The target is an AbiEi antitoxin C-terminal domain-containing protein.

Target sequence: MHLHEIREALESSGRLVFDVKQISVLLGVPRSHAKVYAARLVSKNWAWRPRRGIIALTEDEFVLATQLVEPSYISMHSALYLHGILDQVPAFIECVTTRQSLNLREIGICYRRISPVIFFGYSRLDRQKSYVHVAAPEKAVLDMVYFGYQPPNDVELDLNMLRRMADRFSLLDSPRARRVARWVRKLAD

Starting minibinder: MDEFFSNKEATGNVTLEELLEVDKIAKYIVEEAAKILGGTEDEIEDSILQLEFEMVNEIRKEKKQ

Predicted structure:
């Protein structure tokens, strides 16, 4: 395949971040061939390597964040920034995942692990002809509370949505989940 | 709307009922081990989450077979 054909095939998937297995499946080639195609894209500066065994066709950090580690979504301050609720650009992109917690300081992305029981409350947002996964404002705030962060004081939130989400956190028997439930009850008072 | 509360991307075909049972089992195992080995609340919770991840992955593999 010509290099332009390889790039177009990858981009047509709607993803911009790929490991060797994903390239192999998308192009219908053995992993050995997928490694060569990845190397060619990188050598021509059509891609770069954010981590070993992964190539990215984008420099957009938000697109990178929820495609580099999967499943994941952008949450907390970073999600509120993407929703236009906070104006300050985050110093690093804050993500939540069910995989191992991971701090990628060199590229400014941090992943914190949660139980799959509470891995919810995000949606797909179109960005840079691709996508990101971003927590709703309510879930971003609850994730802050779950991790012991102080949520912003002046964020307008849907109380009914907060209660529905807090019900899901209450299914966990954990100190962090109980903190979320207490916080939501305090707002209703 | 109810799709917003879906966690299929994290769990695939593992049901919420199965997840809650996994959480209960993982919590029991890790907390019993902590009585012997010690650990902070955060270390114990992180261990529970790790065991849940491993168990969920095993259930997903079994359901694909």
């Amino acid at each position: 395949m010509h290099l332009h054909e390889i790039r177009e095939a990858l981009e047509s998937s709607g993803r911009l971040v790929f490991d060797v297995k994903q390239i192999s499946v998308l192009l219908g080639v053995p992993r050995s061939h997928a490694k060569v195609y990845a190397a060619r894209l990188v050598s021509k500066n059509w891609a770069w390597r954010p981590r070993r065994g992964i190539i990215a066709l984008t420099e957009d950090e938000f697109v990178l964040a929820t495609q580099l580690v999967e499943p994941s979504y952008i949450s907390m301050h970073s999600a509120l920034y993407l929703h236009g609720i906070l104006d300050q650009v985050p110093a690093f992109i804050e993500c939540v995942t069910t995989r191992q917690s991971l701090n990628l300081r060199e590229i400014g992305i941090c992943y914190r692990r949660i139980s799959p029981v509470i891995f919810f409350g995000y949606s797909r947002l179109d960005r840079q002809k691709s996508y990101v996964h971003v927590a709703a404002p309510e879930k971003a705030v609850l994730d802050m509370v779950y991790f012991g962060y102080q949520p912003p004081n002046d964020v307008e939130l849907d109380l009914n949505m907060l209660r529905r989400m807090a019900d899901r956190f209450s299914l966990l028997d954990s100190p962090r989940a109980r903190r979320v439930a207490r916080w939501v009850r305090k707002l209703a008072d | 709307m109810d799709e917003f509360f879906s966690n299929k991307e994290a769990t695939g075909n593992v049901t919420l009922e199965e997840l809650l049972e996994v959480d209960k089992i993982a919590k029991y195992i890790v907390e019993e081990a902590a009585k012997i080995l010690g650990g902070t609340e955060d270390e114990i919770e992180d261990s529970i989450l790790q065991l849940e991840f491993e168990m969920v992955n095993e259930i997903r593999k079994e359901k694909k077979q």

Every structure and binding outcome here comes from computation, with no experimental measurement behind it.

On the starting binder, N7S with N13G leaves predicted affinity about unchanged. In helix 1, serine drops the hydrogen bond from binder N7 to the backbone of target P116, while loop position 13 makes no lasting contact either way. Other contacts shift and may compensate: the salt bridge to target R164, for example, passes from binder D2 to E3. The starting design remains the template, the best design so far and the basis for the next mutant.

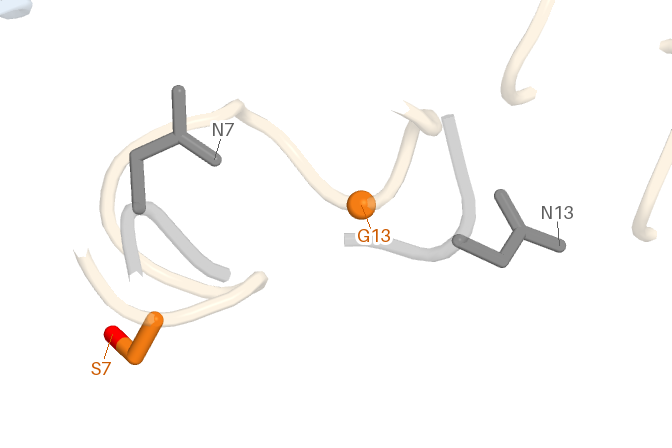
N7S and N13G, with the old binder overlaid on the new pose, old side chains gray and new ones orange; target residues, otherwise blue, are too distant to appear. In every panel, a dashed line is a polar contact in that particular model; only those that persist from model to model count as bonds in the text.

The E9Q mutant's predicted grip is looser than the template's. Binder E9, in helix 1, hydrogen-bonds to target Y122 and rests against it. Glutamine keeps the length and loses the charge, but the mutant cannot be placed reliably, so its contacts offer no explanation.

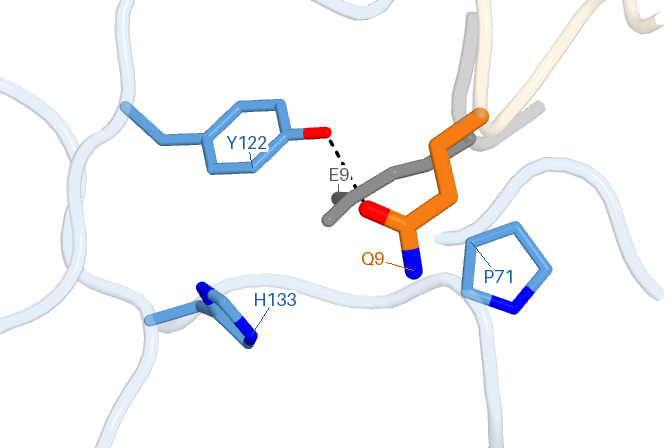
E9Q beside target P71, Y122 and H133.

Against the template, E52Q likely ties on predicted binding. Binder E52, in helix 3, hydrogen-bonds to target S115, whereas glutamine only grazes S115 and P116. That bond seems dispensable, and the template stays as it is.

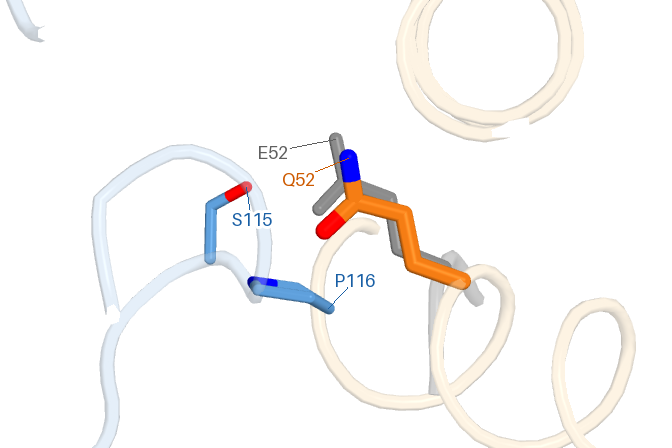
E52Q beside target S115 and P116.

The E45Y and Q50K mutant is predicted to bind far worse. In the template's helix 3, E45 hydrogen-bonds to target Y146 and S174 and lies against R176, while binder Q50 hydrogen-bonds to target R113. The mutant has no dependable pose. Removing an acid and adding a base near two arginines may be unfavorable, as may tyrosine's bulk.

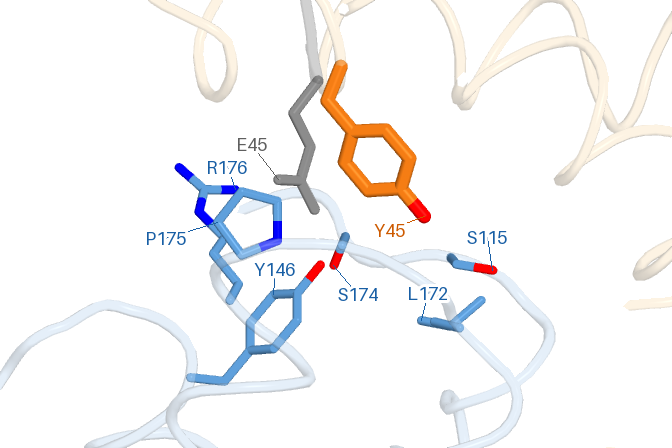
E45Y among target Y146, S174, P175 and R176.

Together, E9F and L20K lower predicted affinity. Phenylalanine cannot make binder E9's hydrogen bond to target Y122, and lysine puts a charge where binder L20, in helix 2, meets the hydrophobic target residues V117 and L171. Either could explain why the mutant finds no clear position.

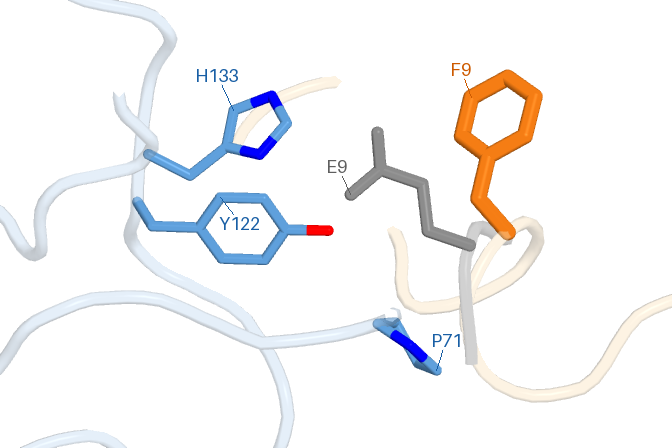
E9F near target P71, Y122 and H133.

With N7G, the modelled grip is looser than before, and the pose is uncertain. Glycine cannot make the side-chain bond to target P116, but the serine mutant also lacks it and ties. Glycine's flexibility may instead unsettle helix 1.

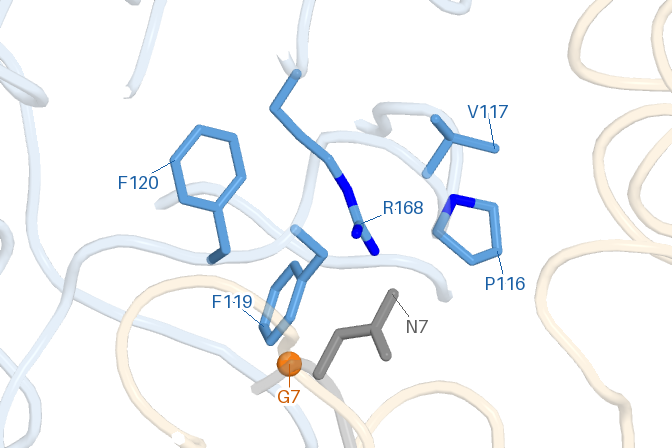
N7G near target P116, V117, F119 and R168.

Against the template, E9V with A10K likely loses on computed binding. Valine cannot hydrogen-bond to target Y122, and a long, charged lysine may fit poorly where the binder's small A10 nestles against target T98 and F119. No reliable pose emerges, and the two effects cannot be separated.

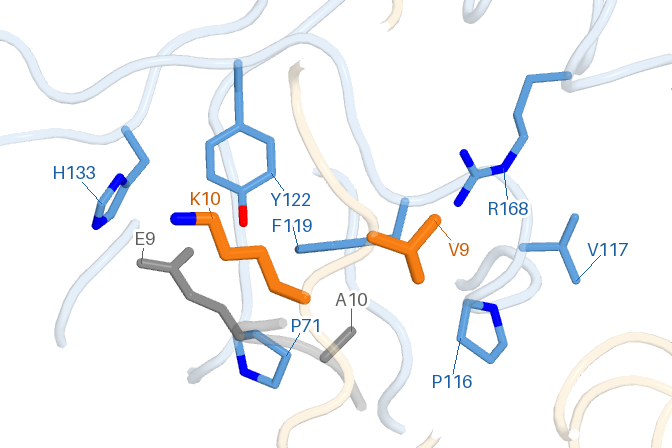
E9V and A10K overlaid on the template's pose, near target P71, F119 and Y122.

The F4D and F5L mutant is expected to bind worse. In helix 1, binder F4 sits against target G121, Y122, A136 and M165, and binder F5 against target F120, M161, R164 and M165. The mutant's placement is unresolved. Aspartate plausibly suits this largely hydrophobic surface poorly, and leucine may cover less of it.

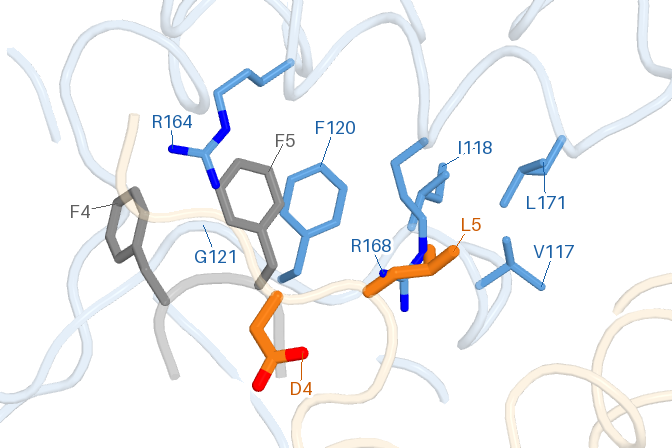
F4D and F5L overlaid on the template's pose, near target F120, G121, R164 and R168.

L49D lowers this binder's predicted affinity. Binder L49, in helix 3, lies along target R113, I114 and S115. Aspartate could in principle pair with the arginine, but no convincing complex forms, perhaps because partly burying its charge costs too much.

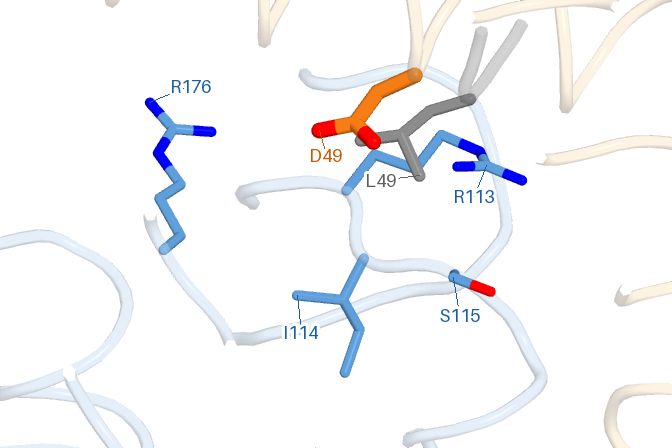
L49D beside target R113, I114, S115 and R176.

The L49I and Q50M mutant has a looser predicted hold and no settled pose. Isoleucine branches closer to the backbone, which may alter the fit along target R113 to S115, and methionine gives up glutamine's hydrogen bond to R113. Neither replacement can be blamed alone.

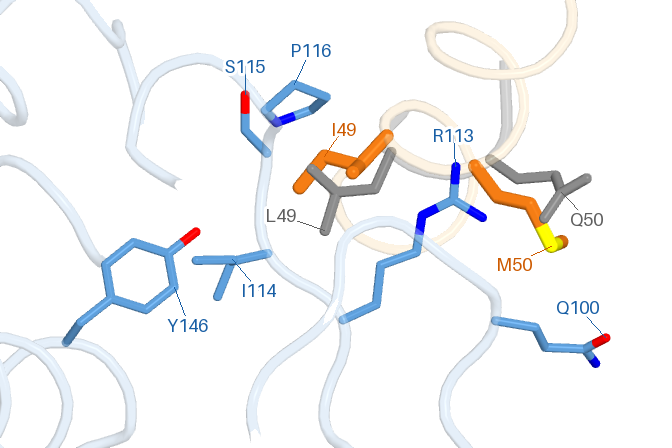
L49I and Q50M near target Q100, R113, I114 and S115.

Compared with the template, F53E likely loses on predicted binding. The ring of binder F53, in helix 3, leans on target R99. Glutamate offers a complementary charge, yet the mutant cannot be positioned with confidence, suggesting that a broad, flat surface matters more here.

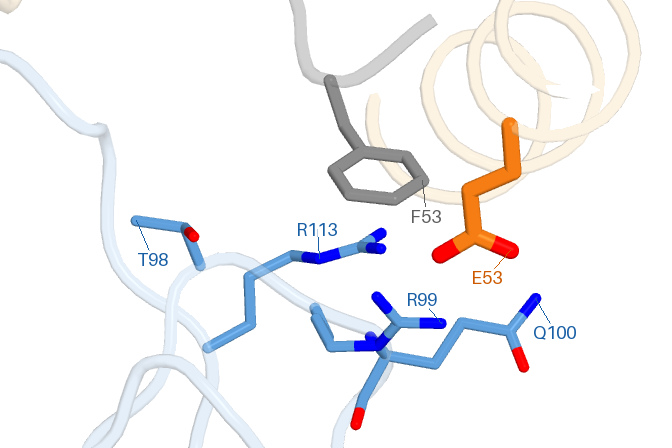
F53E overlaid on the template's pose, near target T98, R99, Q100 and R113.

The N7F and E45Q mutant probably binds worse, according to the prediction. Phenylalanine adds bulk and cannot make the bond to the backbone of target P116, while glutamine removes a negative charge beside target R176. With the pose in doubt, either replacement could be responsible.

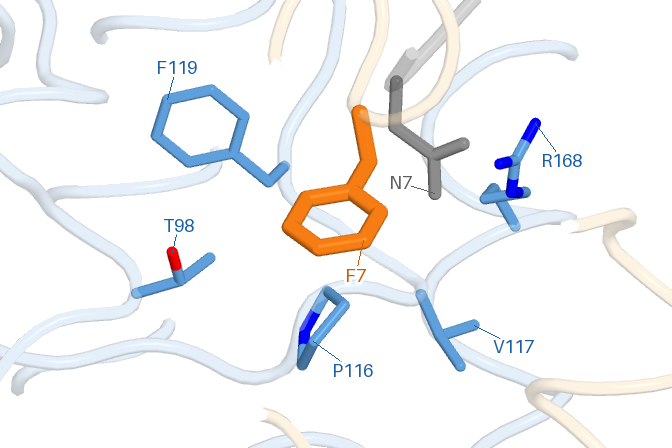
N7F near target T98, P116, V117 and F119.

K27T with E52F sharply lowers computed affinity and leaves no trustworthy pose. Binder K27, in helix 2, forms a salt bridge with target D173 and hydrogen-bonds to its backbone; threonine is uncharged and probably too short to reach. Since E52Q loses the bond to target S115 without evident cost, the likelier causes are the missing lysine, phenylalanine's bulk, or both.

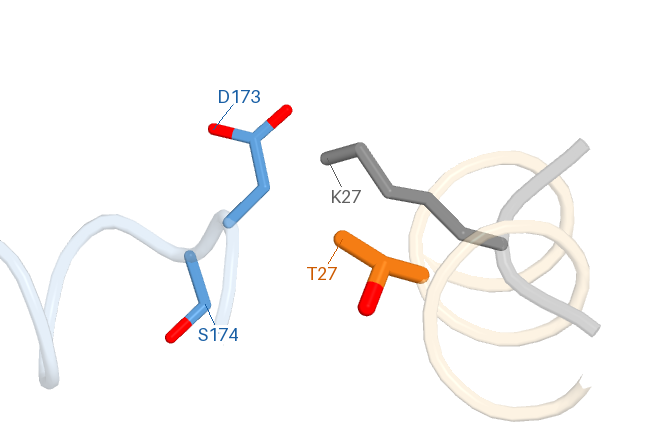
K27T beside target D173 and S174.

The D23R mutant's predicted grip is far tighter than before. Binder D23, in helix 2, only brushes target L172 and D173. Arginine lies against L172 and hydrogen-bonds to its backbone, and the charge reversal may also relieve repulsion from D173. The gain comes even though binder K27 loses its salt bridge to target D173, and binder E45 its hydrogen bonds to target Y146 and S174. This mutant becomes the template.

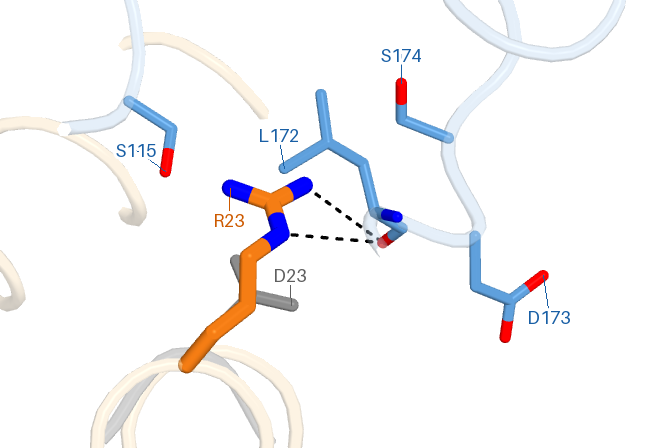
D23R beside target S115, L172, D173 and S174.

Against the new template, E9Q with L49A likely wins on predicted binding. Binder Q9 keeps the hydrogen bond to target Y122, adds one to the backbone of S72 and settles against P71 and F119. Binder A49 retains only target R113 of leucine's three partners, while binder Q50 and E52 gain packing against target R113 and S115, respectively. The smaller side chain may let helix 3 sit closer. E9Q alone fares worse on the starting design, so any benefit from it may depend on R23 or A49, and neither replacement earns sole credit. Both are carried forward.

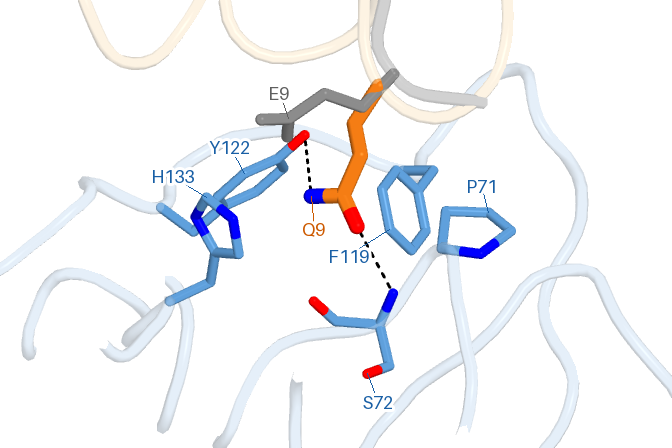
E9Q among target P71, S72, F119, Y122 and H133.

The best design overall carries E9Q, D23R and L49A. It has a confidently modelled interface and is predicted to bind far better than the start.

Final sequence: MDEFFSNKQATGNVTLEELLEVRKIAKYIVEEAAKILGGTEDEIEDSIAQLEFEMVNEIRKEKKQ

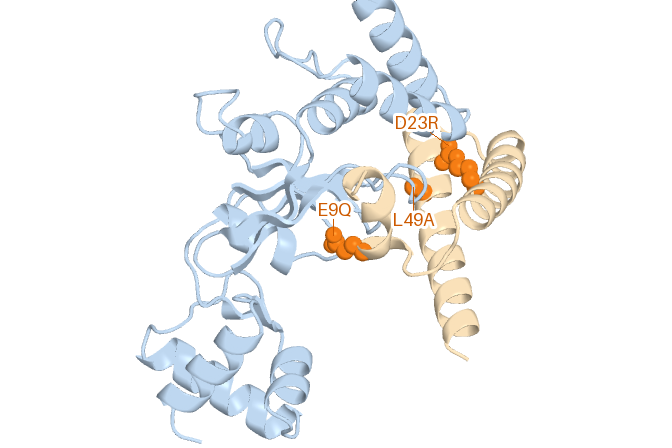
The final complex, with the target pale blue, the binder pale orange and side chains that differ from the start as orange spheres.

The predictions most clearly favor arginine at binder position 23, reaching the backbone of target L172. Alongside it in helix 2, they support keeping lysine at 27 for target D173 and leucines at 19 and 20 for target V117. In helix 1, the favored design has an aromatic F4 against target M161 and M165, a small A10 against target P71 and F119, and a hydrogen-bonding residue at 9 for target Y122, with glutamine favored only in the company of R23 and A49.

In helix 3, the favored design meets target R176 and R113 with acids at 42 and 46, adds a small A49 and a polar Q50 at R113, and rests an aromatic F53 on target R99. Position 52 accepts glutamate or glutamine. The predictions disfavor glycine at binder position 7, aspartate at 49 and glutamate at 53. Judging from paired replacements only, they also argue against charges at 4, 10 and 20, losing the acid at 45, lysine at 50, a short residue at 27 and an aromatic ring at 52.